An antibody Fv against a DNA polymerase beta subunit

A tryptophan on a beta strand is the most distinctive residue of this site on the DNA polymerase beta subunit of Thioalkalivibrio nitratireducens. Beside it runs a helix that mixes hydrophobic and charged side chains, most of the charges being negative.

The target sequence is: MRNASTIDPHTRSALAAFEPLVRKRYGAHFAGMVLFGSRARGDHRPDSDADVAIFIDATDDPIREQMDIAEDAYQVFLDTGVLIQPWVFTGRPDAPCASPAEGLLNAVEEEGLLF

The starting Fv is: VH: QVQLPESGPRLVKPSETLSLTCSVSGESINKPLDVWTWIRQHPGKGLEWIGNINVNGLTSYSPSLKTRLTISIDTSKNQFYLRLNSATAADTAVYYCARMIPVRGPGGHLGLAMDVWGQGTTVTVSS VL: DIVMTQSPLSLPVTPGEPASISCRSSQSLEYRGRDYTVDWYLQKPGQSPQLLIYLGSNRASGVPDRFSGSGSGTYFTLKISRVEAEDVGVYYCMQTVHYPDTFGQGTKVEIK

Backbone model:
């Protein structure tokens, strides 16, 4: 996984606004965030979503967690113009728990940028 | 107009797997915040939530069914599915699929509501 | 699990009169500092359920204004200002805030 220094300034500004909101929400249960998709590859359009994998401790209701994080992403959109699309996983970025979204986890592993 | 017909075998033998398909028409299932839901209703009884899935493959399952339950989604077919292993007579019910959409309250907080329901399919588990 | 308790379970009504159904949750529907509420569904005889009210007080598309919802905390109410014959069926409250999602047991509304 590469570091945030390769991310364009517009995307980086949005991620910098987003990360504190998620960290505040989860505290010690927060395990990491990874940018992937077109903004990580650098082939995005200006109106492309920013795909972000969010890793938290185990949860019985990951759909609810993703909805909560989507509220944070909406605030970032209002502030920066970049719409973050959150994708919740359990585990850590380097050791994710099994997920029915294996293709999505493969994209995170192959294209992911830690920030 | 969005429609959600349920389909699958109407008679299932005990110990076999109950399998249902919800076919979504009138819109794409591939929307990140939409949630796709299975609900059942036993004869003469109320509604019971079975579980949810979204396009990301994230699931939430009723604790009473969790060990026997699999919900899956296929965006290329615009369908999602219910599998309930080891069926017993207690699983006899009308099964509904439904779409949950994101809705916002006055404070801007995000909730979910089932705005479209399928017509229901009766499944009988019997020898 | 949050138990949703509806009252009454059976409600015979006269057309033109008001009706009121209550729903009580076993725990507050507060979630991460926000006061969530219930959704209300109607299952008419022989039909699938249909959404009436979402987030406590918002009418779904096509729902007449004689239906209203209110409440907070653990106590929620659905009111019909003037019952019509088409309003018969079983009314359910539902919470989707605290895992697992749960319904009330239903209130059967029928014309007496």
């Amino acid at each position: 996984m590469r570091n945030a220094s390769t991310i364009d300034p517009h995307t980086r500004s949005a991620l910098a606004a987003f990360e504190p909101l998620v960290r505040k929400r989860y505290g010690a249960h927060f395990a990491g965030m990874v940018l992937f998709g077109s903004r990580a590859r650098g082939d995005h359009r200006p109106d492309s979503d920013a795909d972000v994998a969010i890793f938290i401790d185990a949860t019985d209701d990951p759909i609810r967690e993703q909805m909560d994080i989507a509220e944070d992403a909406y605030q970032v959109f209002l502030d920066t113009g970049v719409l973050i699309q959150p994708w919740v996983f359990t585990g850590r970025p380097d050791a994710p728990c099994a997920s029915p979204a294996e293709g999505l986890l493969n994209a995170v592993e192959e294209e992911g940028l830690l920030f | 107009q969005v429609q959600l017909p349920e389909s699958g075998p109407r008679l299932v033998k005990p110990s076999e797997t109950l399998s249902l398909t919800c076919s979504v028409s009138g819109e794409s299932i591939n929307k990140p915040l939409d949630v796709w839901t299975w609900i059942r209703q036993h004869p003469g009884k109320g509604l019971e939530w079975i579980g949810n899935i979204n396009v990301n493959g994230l699931t939430s399952y009723s604790p009473s069914l969790k060990t026997r339950l699999t919900i899956s989604i296929d965006t290329s077919k615009n369908q999602f599915y219910l599998r309930l292993n080891s069926a017993t007579a207690a699983d006899t019910a009308v099964y509904y699929c439904a779409r949950m959409i994101p809705v916002r309250g006055p404070g801007g907080h995000l909730g979910l509501a089932m705005d479209v329901w399928g017509q229901g399919t009766t499944v009988t588990v019997s020898s | 699990d949050i138990v949703m308790t509806q009252s009454p379970l059976s409600l015979p009504v006269t057309p033109g009169e008001p009706a009121s159904i209550s729903c009580r949750s076993s725990q507050s529907l507060e979630y991460r500092g926000r006061d969530y509420t219930v959704d209300w569904y109607l299952q008419k005889p022989g039909q699938s359920p249909q959404l009436l009210i979402y987030l406590g007080s918002n009418r779904a598309s096509g729902v007449p204004d004689r239906f209203s919802g209110s409440g907070s905390g653990t106590y929620f109410t659905l009111k019909i200002s003037r019952v019509e014959a088409e309003d018969v069926g079983v009314y359910y409250c539902m919470q989707t805030v605290h895992y697992p999602d749960t319904f009330g047991q239903g209130t059967k509304v029928e014309i007496k």

Numbering is sequential along each chain, not by an antibody scheme. Binder residues are marked heavy or light, and all others belong to the target. Every structure and effect described here is computed, not measured. Each variant is made from the template, meaning the best design so far.

The heavy P32N variant is set against the starting template, and its predicted binding is superior. Proline at this CDR-H1 position only rests against Q85. Asparagine hydrogen bonds to Q85 and the backbone of P86 and lies against W87, while its own backbone bonds to Q66. An amide can both donate and accept hydrogen bonds, which probably suits the polar groups along this strand. The variant becomes the template.

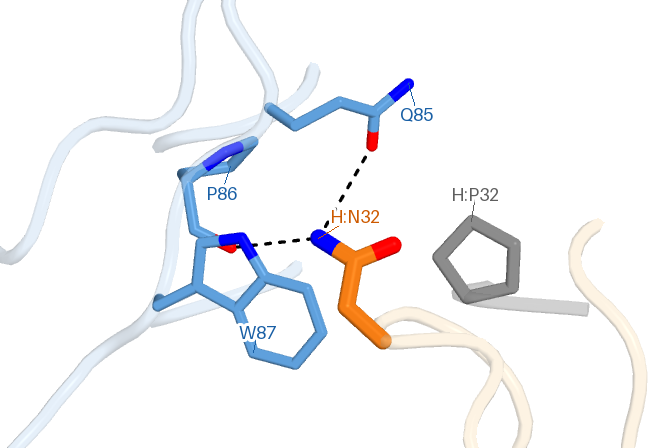
Heavy P32N, with the old side chain in gray, the new one in orange, and target residues Q85, P86 and W87 in blue. Each close-up shows one of several predicted models, with close polar atoms joined by dashes; the text counts only contacts that most of the models share.

The complex bearing heavy V35Y is predicted to be far looser than that of the template. Valine in CDR-H1 sits against I63 on the helix. Tyrosine keeps that contact and reaches Q66, but heavy N32 loses its backbone bond to Q66, heavy L33 leaves A70 and heavy V55 leaves W87. The ring seems too large to fit without displacing its neighbors, and valine stays.

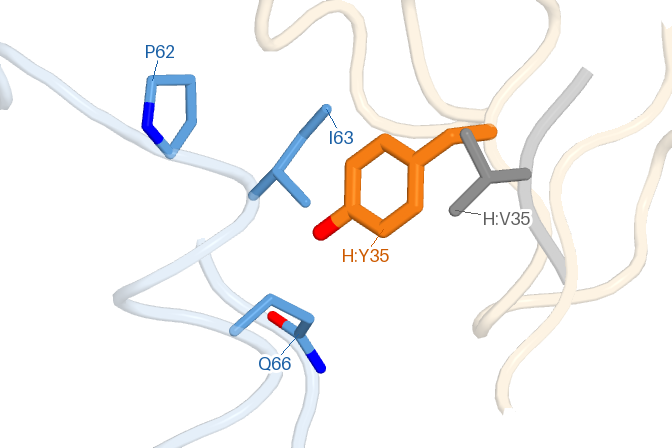
Heavy V35Y beside target residues P62, I63 and Q66.

Light Y36E gives a weaker predicted hit than the template. This CDR-L1 tyrosine hydrogen bonds to E71, a contact that appeared with heavy P32N. Glutamate finds no lasting partner, plausibly because it is shorter and offers a like charge where E71 needs a donor. Tyrosine is retained.

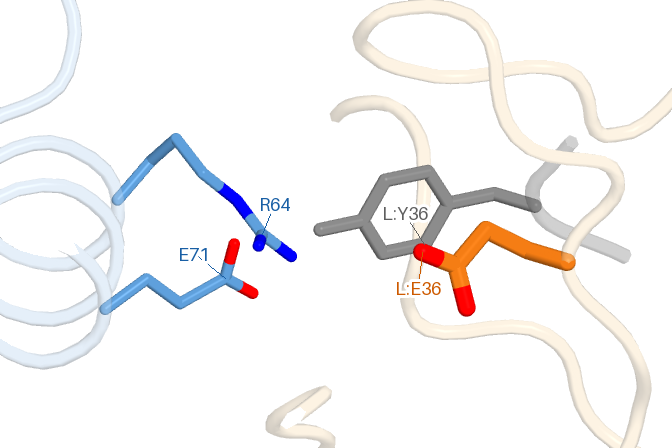
Light Y36E with target residues R64 and E71.

Versus the template, the light Y31F variant is expected to be the weaker binder. Tyrosine, also in CDR-L1, lies against R64 and D68 and hydrogen bonds to the latter. Phenylalanine keeps only the R64 contact, and farther away heavy K66 and light Y99 both lose hold of D60. A wholly nonpolar ring appears ill suited to this charged patch, and it is not kept.

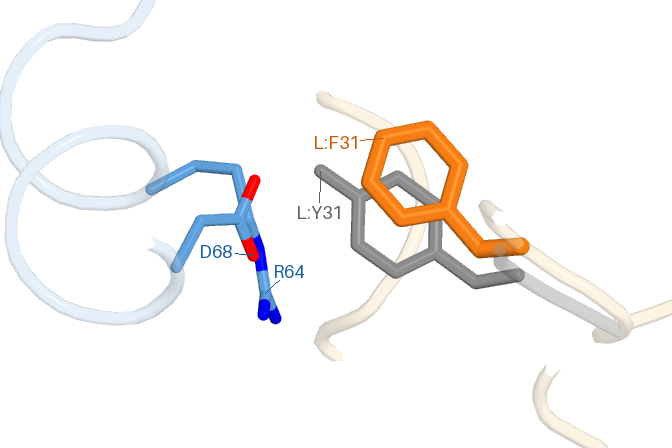
Light Y31F with target residues R64 and D68.

Following heavy N30F, the modelled complex is more stable. Asparagine in CDR-H1 only grazes W87, whereas phenylalanine settles against both W87 and L104, and heavy N56 gains contact with F89. Covering this hydrophobic surface apparently outweighs the losses, which are the contact of heavy V55 with W87 and the backbone bonds from heavy N32 to Q66 and light T96 to R64. The template now carries heavy N30F + P32N.

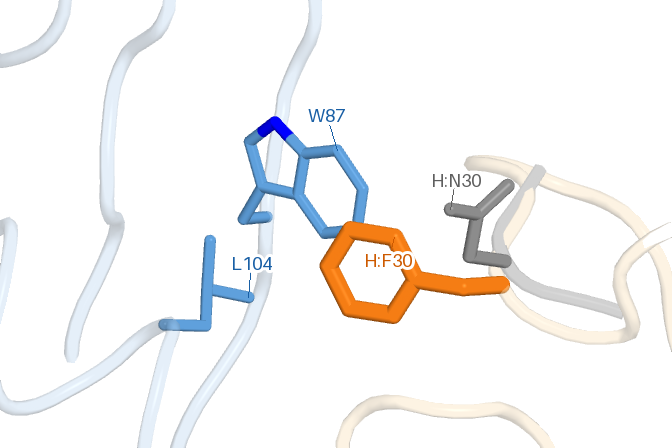
Heavy N30F beside target residues W87 and L104.

When heavy T59K is set against this template, its computed binding is indistinguishable. Both side chains at this CDR-H2 position merely brush D60, P62 and I63, so lysine forms no salt bridge despite the nearby acid. Elsewhere E71 gains a salt bridge with heavy R104 and loses its bond to light Y36, changes that may cancel. Threonine stays.

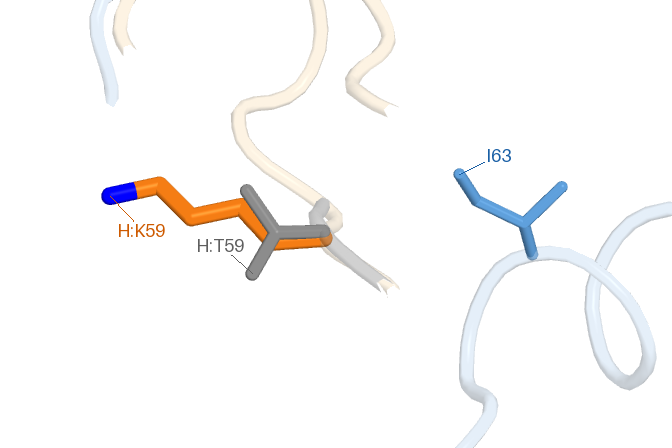
Heavy T59K near target residue I63.

The complex formed with heavy L58T is predicted to be much looser. Leucine in CDR-H2 spans P62 on the helix and V88 on the strand. Threonine still touches P62 and hydrogen bonds to the V88 backbone, but the packing against V88 goes, as does the salt bridge from heavy K66 to D60. The polar bond seems a poor exchange for hydrophobic bulk, and the template keeps leucine.

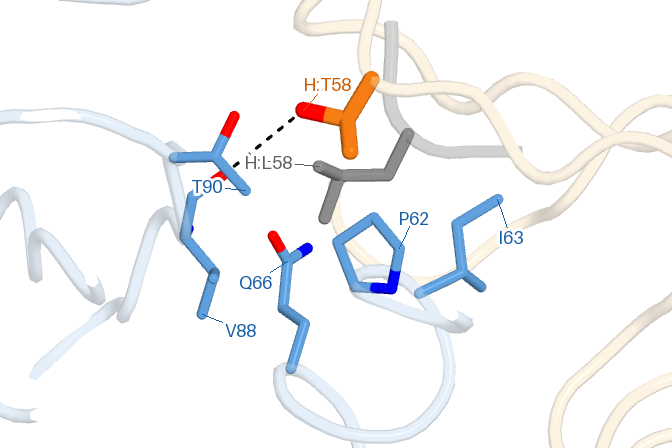
Heavy L58T among target residues P62, I63, Q66, V88 and T90.

Heavy N32P, which restores the original proline, makes a weaker predicted hit. Proline touches Q85 and W87 and bonds to Q66 through its backbone, but the amide's hydrogen bonds to Q66, Q85 and P86 vanish, and light Y36 releases E71. Asparagine thus appears to matter even with heavy F30 present, and it remains.

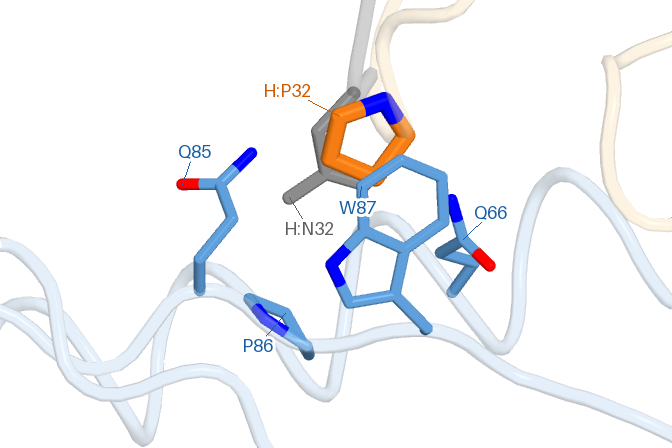
Heavy N32P with target residues Q66, Q85, P86 and W87.

Versus the template, light Y31D is expected to be about as good a binder. Aspartate gives up the tyrosine's contacts with R64 and D68 and puts a negative charge near D68, so its own contacts do not explain the result. A new salt bridge from light R32 to E65 and packing of heavy S60 against D61 may compensate. The template is unchanged.

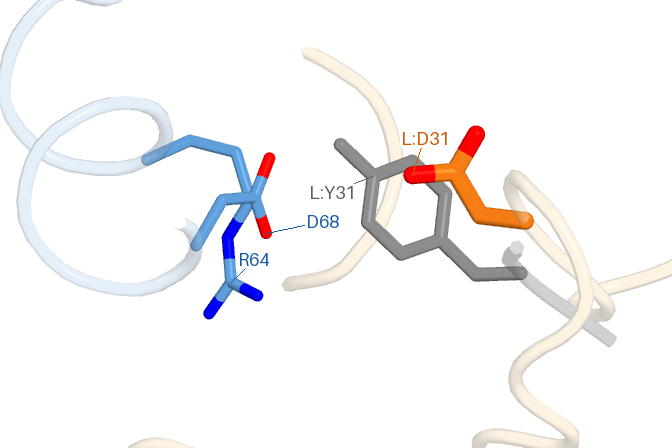
Light Y31D near target residues R64 and D68.

Following light Y99F, the computed complex is far less stable. Either ring in CDR-L3 lies against D60 and D61, and the local contacts do not account for so large a cost. The losses are in the other chain, where heavy F30 parts from W87, heavy L33 from Q66 and heavy N56 from F89. The hydroxyl may help set the orientation of the whole Fv, and tyrosine is kept.

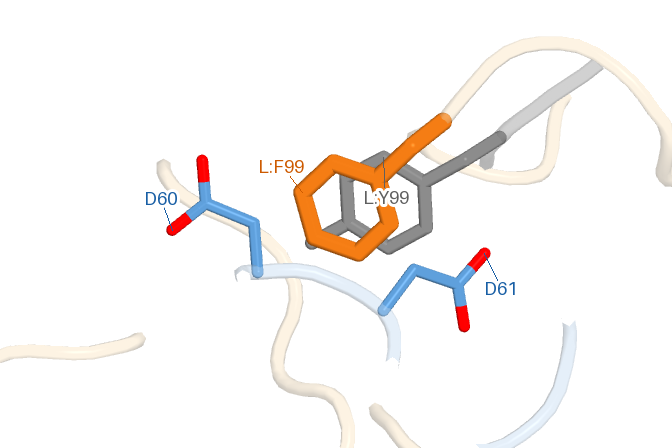
Light Y99F beside target residues D60 and D61.

Set against the template, heavy L33I shows inferior predicted binding. Leucine in CDR-H1 rests on Q66 and A70, while its isomer makes no persistent contact. Branching closer to the backbone probably keeps isoleucine from reaching the helix, though it is just as hydrophobic. Leucine stays.

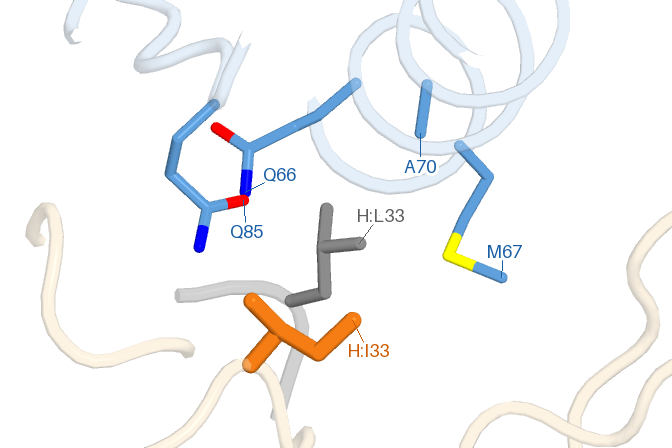
Heavy L33I with target residues Q66, M67, A70 and Q85.

The complex bearing heavy G57S is expected to be looser. Glycine in CDR-H2 scarcely meets the loop at S99 and P100, and serine presses against P100. Although some contacts form elsewhere, heavy N56 loses its hydrogen bond to Q66 and light Y36 its bond to E71. Even a small side chain may shift this part of CDR-H2, and glycine is retained.

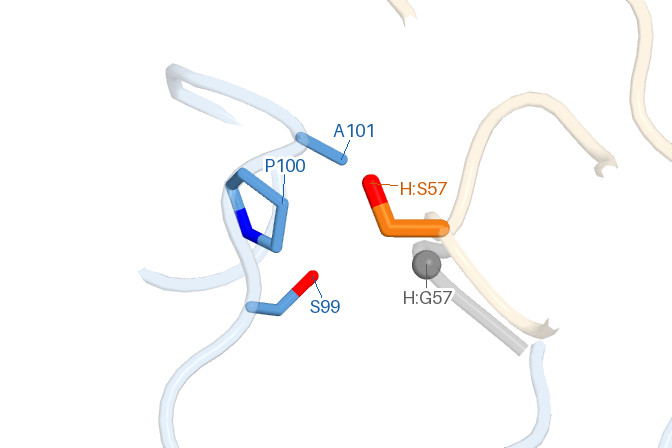
Heavy G57S beside target residues S99, P100 and A101.

With light Y99R, the binder is a weaker hit in the prediction. Arginine forms a salt bridge with D61, but it loses the tyrosine's contact with D60 and approaches the positive R64. The bonds from heavy S60 to D61, heavy K66 to D60 and heavy N32 to Q85 also break. The new ion pair seems to cost more than it brings, and it is not carried forward.

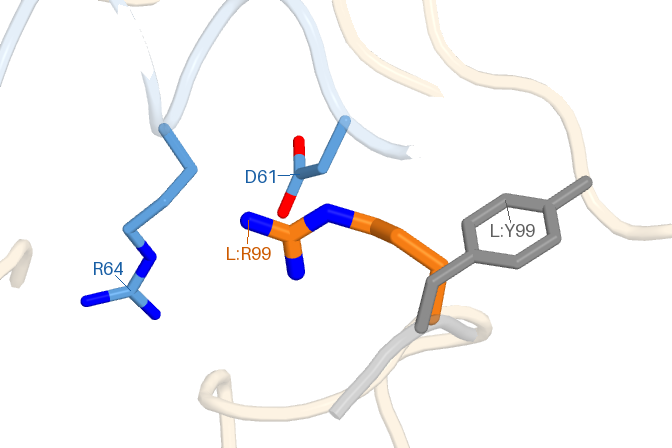
Light Y99R with target residues D61 and R64, the old binder superimposed on the new pose.

Compared with the template, heavy L33R is predicted to be the weaker binder. Arginine abandons Q66 and A70 for the strand, bonding to Q85 and the P86 backbone and lying against W87. Heavy N32 loses those same bonds, and heavy F30 loses W87. Arginine apparently takes over its neighbors' partners while leaving its own place empty, so leucine remains.

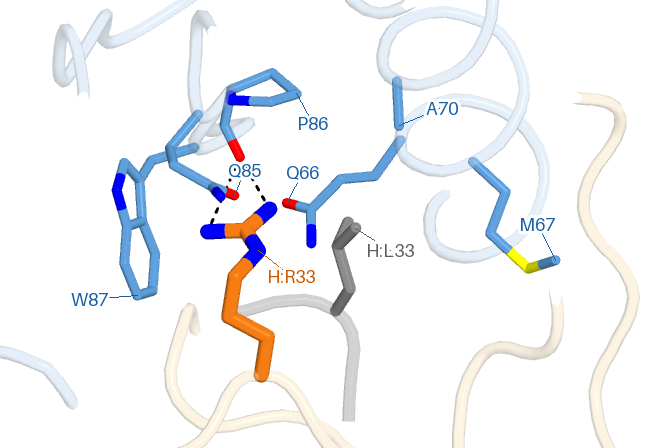
Heavy L33R among target residues Q66, A70, Q85, P86 and W87.

Following light Y31R, the modelled complex is more stable. Arginine preserves the tyrosine's packing against R64 and D68 and forms salt bridges with E65 and D68, while heavy L58 gains F89 and heavy S60 settles against D61. Unlike phenylalanine or aspartate, it can pair with both acids, which probably outweighs the like charge of R64. The substitution joins the template.

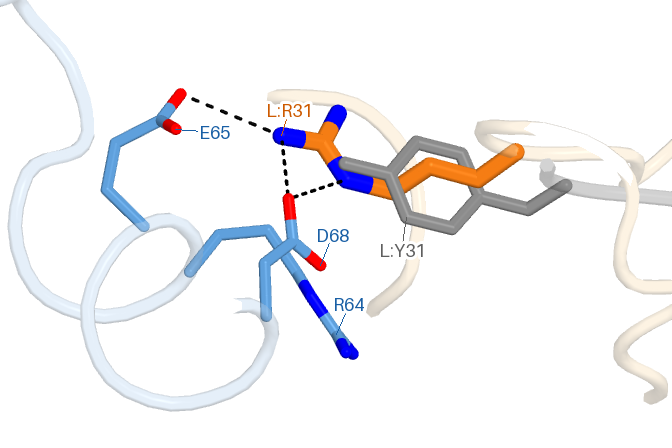
Light Y31R with target residues R64, E65 and D68.

The heavy S60H variant is set against the new template, and its computed binding is inferior. Serine in CDR-H2 fits against D61 and hydrogen bonds to it. Histidine keeps the bond but leans on I63, while heavy K66 and light Y99 lose D60 and heavy L58 loses F89. The ring likely crowds this corner, and serine stays.

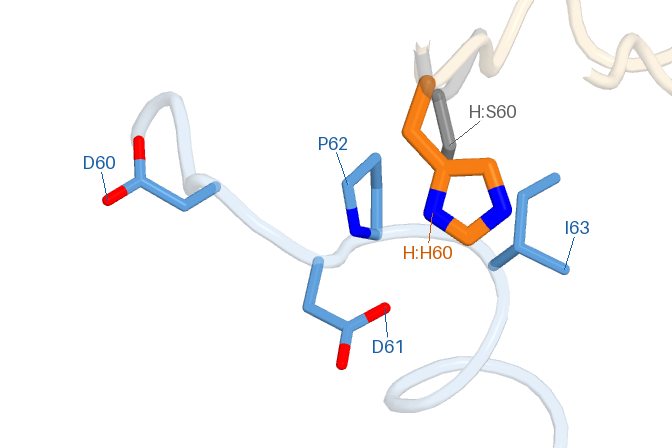
Heavy S60H beside target residues D60, D61, P62 and I63.

The complex bearing heavy N56H is predicted to be far looser. This CDR-H2 asparagine ties helix, strand and loop together: it hydrogen bonds to Q66 and the V88 backbone, touches F89, and bonds to S99 through its own backbone. Histidine instead lies against W87 and L104, and heavy F30, N32 and L33 each lose a contact. It probably cannot reproduce the amide's geometry and intrudes on CDR-H1. Asparagine is kept.

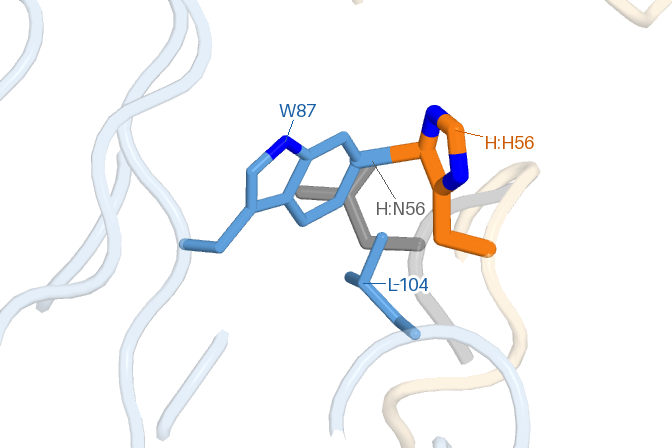
Heavy N56H with target residues W87 and L104, the old binder superimposed on the new pose.

The best design overall carries heavy N30F + heavy P32N + light Y31R. It is predicted to bind far better than the starting Fv, and its interface is modelled with confidence.

Its sequence is: VH: QVQLPESGPRLVKPSETLSLTCSVSGESIFKNLDVWTWIRQHPGKGLEWIGNINVNGLTSYSPSLKTRLTISIDTSKNQFYLRLNSATAADTAVYYCARMIPVRGPGGHLGLAMDVWGQGTTVTVSS VL: DIVMTQSPLSLPVTPGEPASISCRSSQSLERRGRDYTVDWYLQKPGQSPQLLIYLGSNRASGVPDRFSGSGSGTYFTLKISRVEAEDVGVYYCMQTVHYPDTFGQGTKVEIK

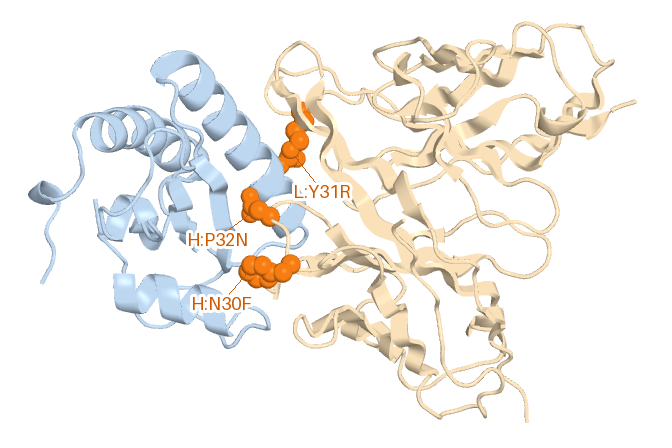
The final complex, with the target in pale blue, the binder in pale orange, and side chains that differ from the start as orange spheres.

Along the target's strand, the predictions favor an aromatic ring at heavy 30 to cover W87 and compact amides at heavy 32 and 56 to bond with the backbone. Against the helix they favor hydrophobic side chains of the proper shape: leucine at heavy 33 and 58 and valine at heavy 35. Heavy L110 and L112 also cover M67, although no variant tests them. The acids E65, D68 and E71 are best met by arginine at light 31 and tyrosine at light 36, alongside the untested light R32 and R34. At D60 and D61 the preference is for tyrosine at light 99 and a small serine at heavy 60.

The predictions disfavor added bulk at heavy 35, 56, 57 and 60, beta-branched replacements for the leucines at heavy 33 and 58, phenylalanine at light 31 or 99, and an acid at light 36. Despite the acidic surface, added positive charge is favored only where it reaches a carboxylate without displacing the contacts of its neighbors.